The target is the transcription regulator PadR N-terminal domain-containing protein.

Target sequence: MSTSQMLKGILEGCLLAIISEGEIYGYEMSEKLAKYGFTMASEGSIYPLLIRMQKEGLITSVMKESPSGPKRKYYTLTEKGEEALDEFMDRWEAMQSSVERLLEGKGRKK

Starting nanobody, numbered sequentially along the chain: QVQLQESGGGLVQAGGSLRLSCAASGSTSSIAIMGWYRQAPGKEREFVAAIDTDGDSEYRDSVKGRFTISRDNAKNTVYLQMNSLKPEDTAVYYCAAGTESDVIDFSYWGQGTQVTVSS

In silico complex, binder last:
Amino acid sequence: MSTSQMLKGILEGCLLAIISEGEIYGYEMSEKLAKYGFTMASEGSIYPLLIRMQKEGLITSVMKESPSGPKRKYYTLTEKGEEALDEFMDRWEAMQSSVERLLEGKGRKK
Amino acid sequence: QVQLQESGGGLVQAGGSLRLSCAASGSTSSIAIMGWYRQAPGKEREFVAAIDTDGDSEYRDSVKGRFTISRDNAKNTVYLQMNSLKPEDTAVYYCAAGTESDVIDFSYWGQGTQVTVSS
């Protein structure tokens, strides 16, 4: 598994989480990702992923007026998308716990 | 391996139009998505538009309504029709192609074609 493939699975889960908080459009998603420190997940990275996620039935979209400009495509989770988010959260919790246990006591001096 | 060849760039006055083309050759069956990116001097490369094999597309918000991406599956060619061009659209436009697994970096990139919009 390449680094790009690993990041894709994490980025998809993060987008599901962001979209679950309410209707959102692509630029807003990239801004939120950047605020959480995902500076590698630029606008150019998320749009191709949104096409795939919609095709897989995880998200759906509607055209709506934006508070800050012209009409934009807003995304929301489908039922399948909500299930995928739950599964991602479970996998992340298990992985996080395993990695933290492995790294415990490996010492990083500050 | 996939090769991408862009054409159609050039110099145009603001308000004008250009049509970019990108032909894919080689092992094109692995391509799930094709798109256009652009990079102005001193700026980061940015997404412009993408289209998958079924014709589903996405656009950067700043070009939506002015730019149209389309695809000819028989020719393995993607087009970007650029209307109502503005000086801020001046950049090198790159064709890119990706597989189902590409997220951050597309696997295949063209050499780029210059688009210059004069005021």

All structures and outcomes described here are computed predictions, not measurements.

## Design 1: Y59W

Y59W is expected to make little difference. Binder Tyr59, in CDR2, only grazes target Tyr47. The larger tryptophan rests against target Lys73, and binder Ile104 picks up target Ser45, but these contacts bring no evident benefit. The starting nanobody remains the parent.

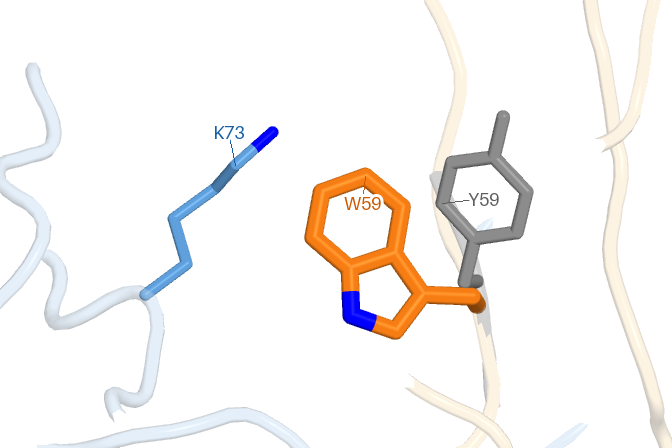
Y59W beside target Lys73, with the old side chain in gray, the new one in orange and the target in blue. Only one of the repeated predictions is pictured each time, with dashes for its possible hydrogen bonds; the description keeps to bonds found in a majority of the models.

## Design 2: D52E, E58L and I104T

Together, D52E, E58L and I104T are expected to hurt. In the parent's CDR2, Asp52 forms a salt bridge with target Lys55, while Glu58 pairs with target Lys73 and hydrogen-bonds to target Tyr75. Ile104, in CDR3, lies against target Leu7. The variant cannot be placed reliably on the target. Leucine's inability to make the polar bonds of Glu58 is a plausible cause, though no replacement is isolated.

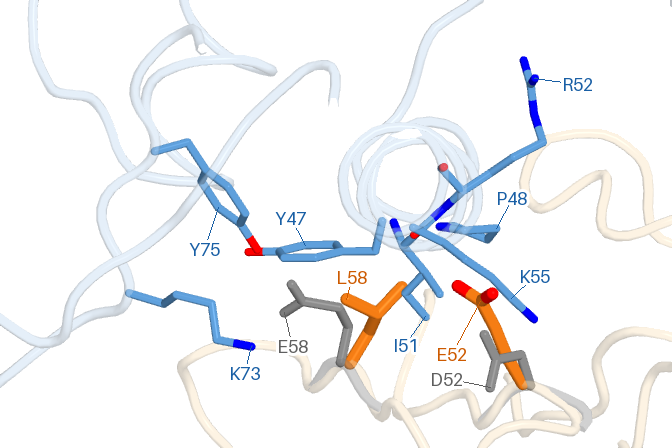
E58L and D52E laid onto the parent's pose, near target Tyr47, Ile51, Lys55, Lys73 and Tyr75.

## Design 3: E58M, S101Q and V103N

The combination of E58M, S101Q and V103N is expected to hurt. Methionine removes the charge that pairs with target Lys73. In CDR3, Ser101 has only marginal contact in the parent, whereas Val103 leans on target Lys8 and now becomes polar. No dependable pose emerges, so the contacts cannot show which change matters most.

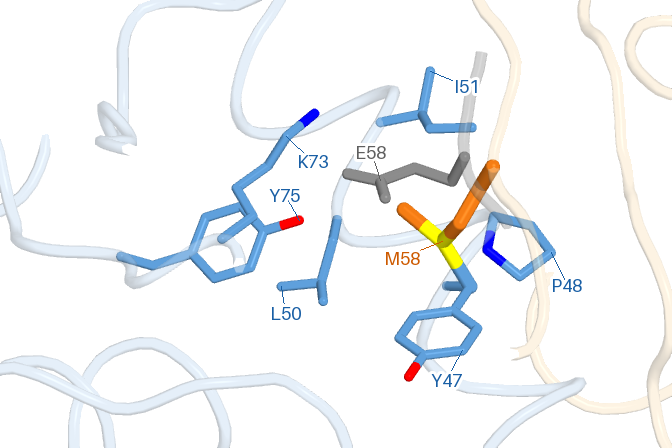
E58M among target Tyr47, Ile51, Lys73 and Tyr75.

## Design 4: E58D

E58D is expected to help greatly, and this design becomes the parent. Aspartate keeps the negative charge on a side chain one carbon shorter, and the binder shifts its pose. Position 58 leaves target Ile51, Lys73 and Tyr75. It now hydrogen-bonds to the backbone of target Gly26 and Tyr27, adds a hydrogen bond to target Tyr47 and forms a salt bridge with target Arg72.

Binder Ile33 gains target Tyr47 and binder Phe47 gains target Tyr27, while binder Asp52 and Asp54 lose their salt bridges to target Lys55. The gain probably comes from seating a short carboxylate at the start of a target helix, where free backbone NH groups welcome an acceptor.

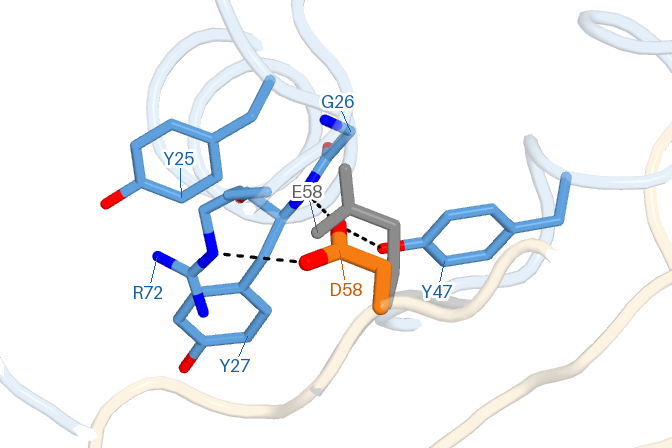
E58D with the old binder laid onto the new pose, beside target Gly26, Tyr27, Tyr47 and Arg72.

## Design 5: A32L

In CDR1, A32L is expected to hurt. Leucine makes fuller contact with target Ile51 than alanine does, but binder Glu100 stops packing against target Lys55. The added bulk may disturb a neighboring contact worth more than the one it creates.

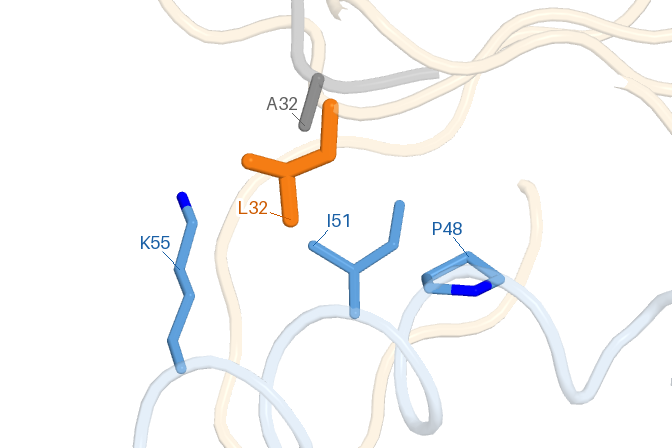
A32L near target Pro48, Ile51 and Lys55.

## Design 6: E100D

E100D is expected to hurt badly. Binder Glu100, in CDR3, both lies along target Lys55 and forms a salt bridge with it. Aspartate keeps the bridge but loses the packing, which suggests that this position needs the reach of glutamate as well as its charge.

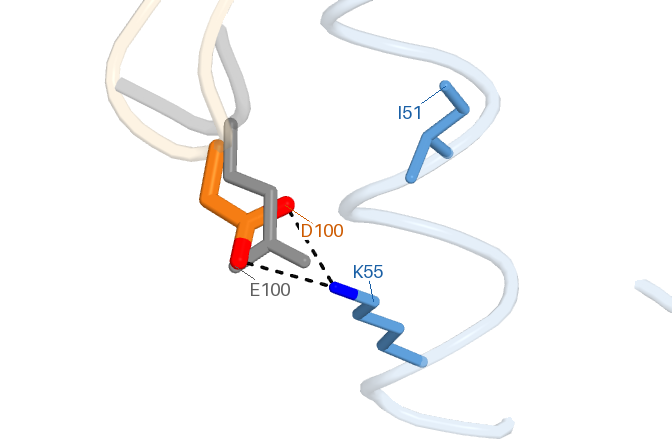
E100D beside target Ile51 and Lys55.

## Design 7: D105R

The charge reversal D105R is expected to help and is carried forward. Binder Asp105, in CDR3, sits against target Ser45, whereas arginine only skims target Ser4, Gly44, Ser45 and Pro48. Nearby, binder Val103 gains packing with target Pro48 and Leu49 and a backbone-to-backbone hydrogen bond with Leu49. Framework Phe47 gives up target Glu43 and Gly44. The benefit therefore seems indirect, arising from how CDR3 settles on the target.

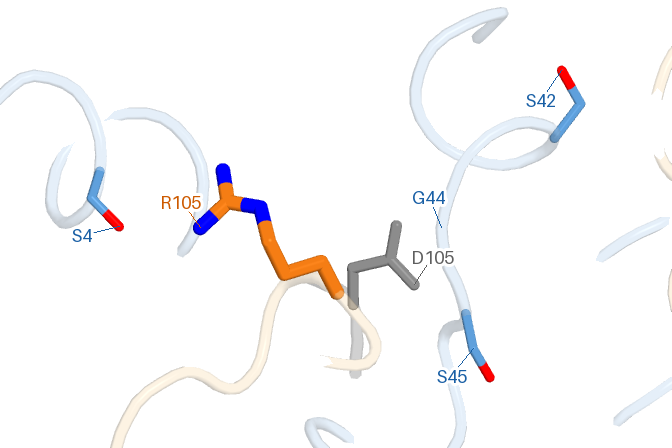
D105R near target Ser4, Ser42, Gly44 and Ser45.

## Design 8: Y59W

On this parent, Y59W is expected to be neutral and is not kept. Both rings contact target Pro70, and both residues make a backbone hydrogen bond to target Arg72. Tryptophan adds packing against Arg72, but binder Lys64 loses hydrogen bonds to the backbone of target Ser68 and Pro70, along with an unfavorable approach to the like-charged Arg72. The gains and losses may cancel.

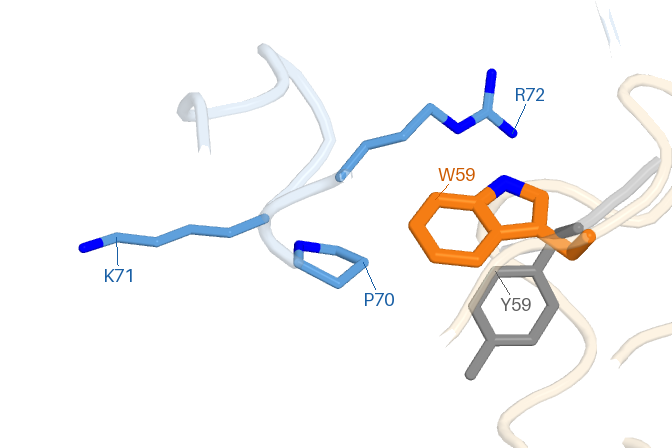
Y59W beside target Pro70, Lys71 and Arg72.

## Design 9: I33V

I33V is expected neither to help nor to hurt, so the parent stands. Binder Ile33, in CDR1, touches target Tyr47, Pro48 and Ile51. Valine loses Tyr47 but keeps the others, so a smaller branched side chain appears sufficient for this nonpolar patch.

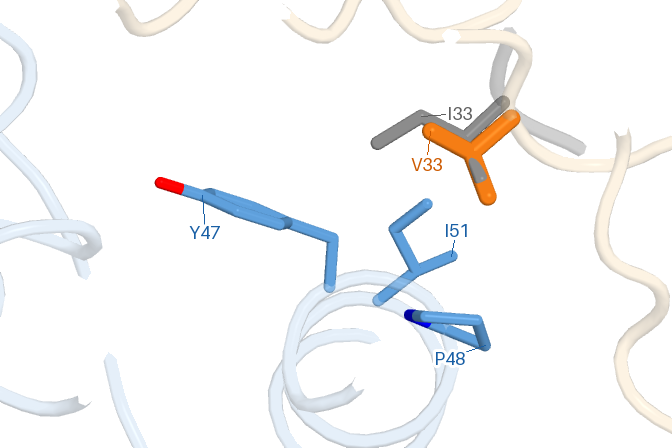
I33V against target Tyr47, Pro48 and Ile51.

## Design 10: R105N

R105N is expected to hurt substantially. Of the light contacts made by arginine, asparagine retains only target Ser45. Binder Val103 loses its packing with target Pro48 and its backbone bond to target Leu49, and binder Ile104 loses target Lys8. This supports the inference that Arg105 acts through its CDR3 neighbors.

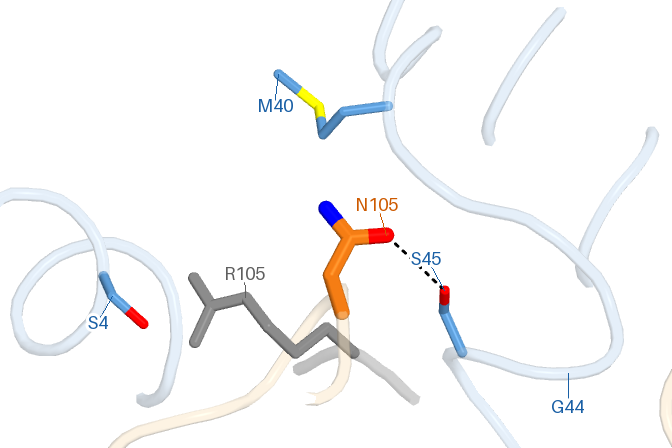
R105N near target Ser4, Met40, Gly44 and Ser45.

## Design 11: A32I, A50M and R105Y

As a group, A32I, A50M and R105Y are expected to hurt. Binder Ile32 has less contact with target Ile51 than alanine has in this parent, and Met50, in CDR2, meets target Tyr47 as alanine already does. Binder Tyr105 only brushes target Met40, Ser45 and Pro48. Binder Val103 loses packing with target Pro48 and Leu49, although binder Ile104 gains Leu49. A disturbed CDR3 is again plausible, but the effects cannot be separated.

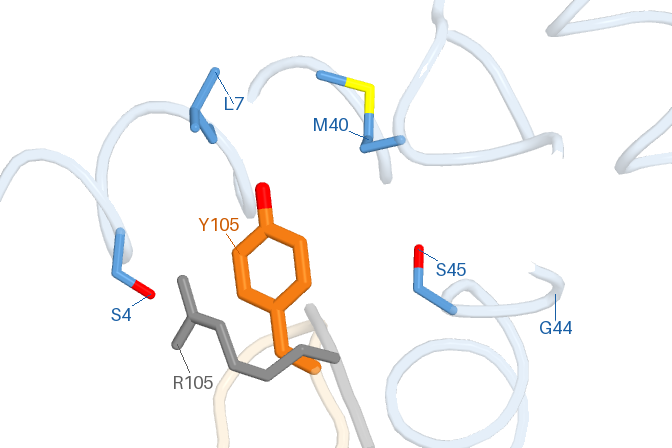
R105Y near target Ser4, Leu7, Met40 and Ser45.

## Design 12: D58M, Y59S and I104V

D58M, Y59S and I104V are together expected to hurt severely, and the variant has no reliable pose. Methionine cannot reproduce the polar network of binder Asp58, serine lacks the ring that covers target Pro70, and valine offers less surface to target Ser4, Leu7 and Lys8. Any of these may contribute.

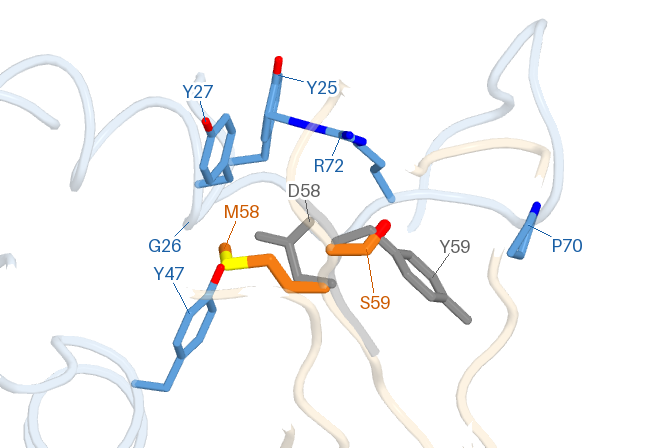
D58M and Y59S laid onto the parent's pose, near target Gly26, Tyr27, Tyr47, Pro70 and Arg72.

## Design 13: F106T

F106T is expected to hurt greatly. Binder Phe106, in CDR3, rests on target Ser45 and Pro48, and with threonine the binder's placement becomes uncertain. Aromatic rings pack well against proline, and a small polar side chain probably cannot replace that surface.

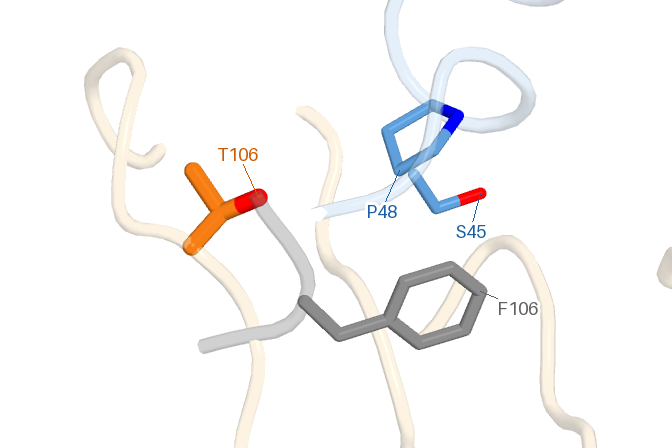
F106T laid onto the parent's pose, beside target Ser45 and Pro48.

## Design 14: D52E, S57F and I104L

Combined, D52E, S57F and I104L are expected to help, and all three enter the parent. Binder Glu52 keeps the salt bridge that aspartate makes with target Lys73 and also reaches target Ile51. In CDR2, Ser57 has no consistent contact, whereas Phe57 lies across target Met63, Pro70 and Lys71, whose nonpolar portions suit a ring.

Binder Leu104 keeps target Ser4 and Lys8, loses target Leu7 and adds a backbone-to-backbone hydrogen bond with target Ser45. Elsewhere, binder Glu100 gains target Ile51 and binder Ile33 loses target Pro48. Each replacement adds a contact, so none can be credited alone.

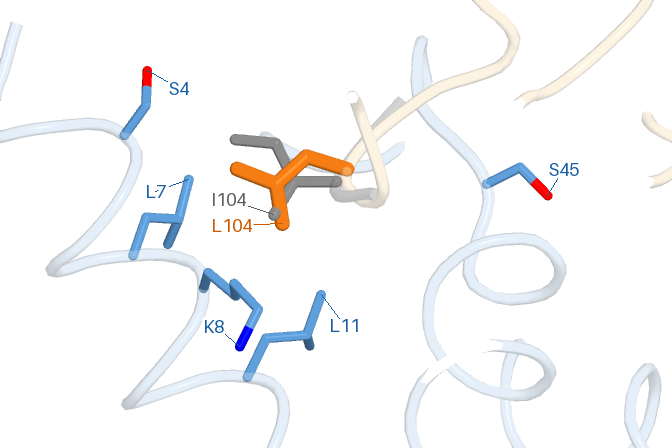
I104L among target Ser4, Leu7, Lys8, Leu11 and Ser45.

## Design 15: D58V

D58V is expected to hurt severely, leaving no trustworthy pose. Valine is close to aspartate in size, but its side chain can neither hydrogen-bond to target Gly26, Tyr27 and Tyr47 nor pair with target Arg72. Taken with E58D, this single replacement suggests that the site needs both a carboxylate and a short side chain.

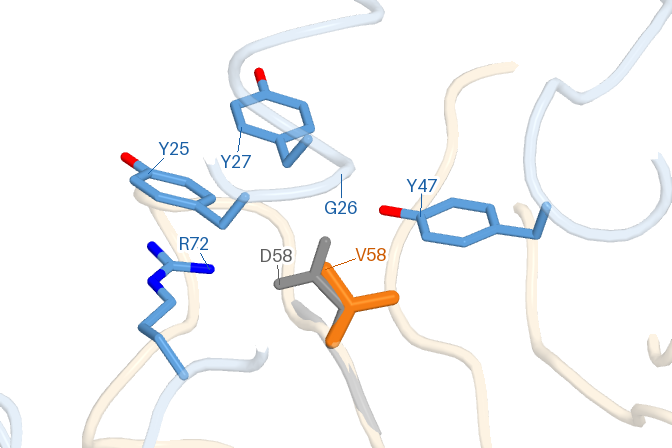
D58V laid onto the parent's pose, near target Gly26, Tyr27, Tyr47 and Arg72.

## Design 16: I33F

I33F is expected to hurt considerably. Phenylalanine keeps target Tyr47 and Ile51 and adds target Pro48. However, binder Phe57 loses target Lys71 and binder Val103 loses target Arg52. The ring may be too bulky to fit without displacing the other loops.

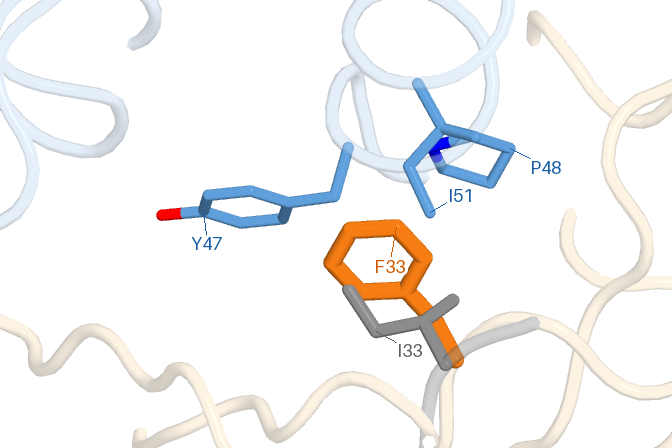
I33F against target Tyr47, Pro48 and Ile51.

## Design 17: E52S

E52S is expected to hurt. Serine gives up the salt bridge with target Lys73 and scarcely reaches target Ile51. Binder Asp56, Phe57 and Glu100 also lose packing with target Met63, Lys71 and Ile51, respectively. An acid at binder position 52 thus appears to steady the surrounding interface.

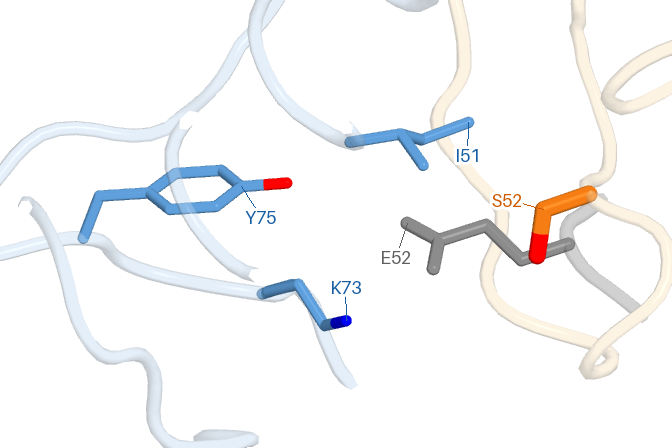
E52S near target Ile51, Lys73 and Tyr75.

## Design 18: I33M

I33M is expected to hurt. Methionine retains target Tyr47 and Ile51 and adds target Pro48, so the contacts do not explain the result. Since valine is tolerated and phenylalanine is not, the position may prefer a compact, beta-branched side chain.

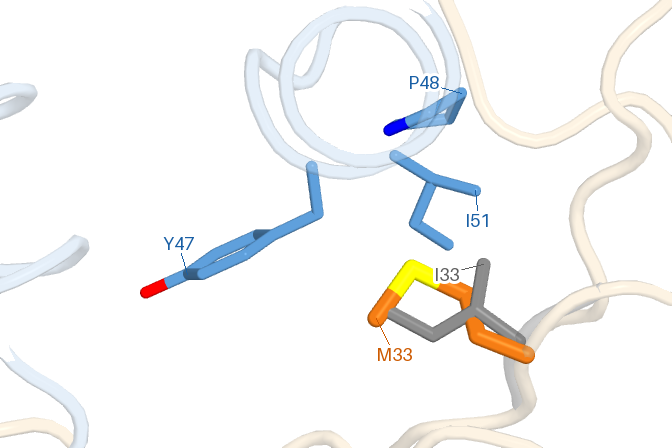
I33M against target Tyr47, Pro48 and Ile51.

## Overall result

Design 14 is the best of the series and is predicted to be far better than the starting nanobody, with a confidently modelled interface. It carries D52E, S57F, E58D, I104L and D105R.

Final sequence: QVQLQESGGGLVQAGGSLRLSCAASGSTSSIAIMGWYRQAPGKEREFVAAIETDGDFDYRDSVKGRFTISRDNAKNTVYLQMNSLKPEDTAVYYCAAGTESDVLRFSYWGQGTQVTVSS

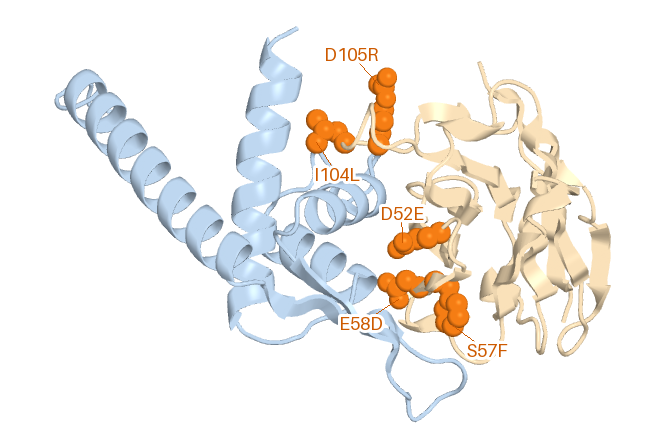
The whole final complex, with the target in pale blue, the binder in pale orange and the side chains that differ from the start as orange spheres.

## What the predictions favor

The predictions most clearly favor aspartate at binder position 58, where it engages target Tyr47, Arg72 and the backbone of Gly26 and Tyr27. Around it, they favor an acid at 52 facing target Lys73, and accept either tyrosine or tryptophan at 59 against target Pro70. Position 33 is best kept compact and branched, as isoleucine or valine, beside target Ile51.

In CDR3, the preferred residues are glutamate at 100 for target Lys55, phenylalanine at 106 for target Pro48, and arginine at 105, which seems to keep binder Val103 against target Pro48 and Leu49. Binder Phe57 and Leu104 are supported only as a set with D52E.

The changes to avoid are a nonpolar or longer side chain at binder position 58, extra bulk at 32 or 33, a shorter acid at 100, and small polar residues at 52, 105 or 106. Added local contact is not enough by itself, particularly when it costs neighboring residues their predicted contacts with the target.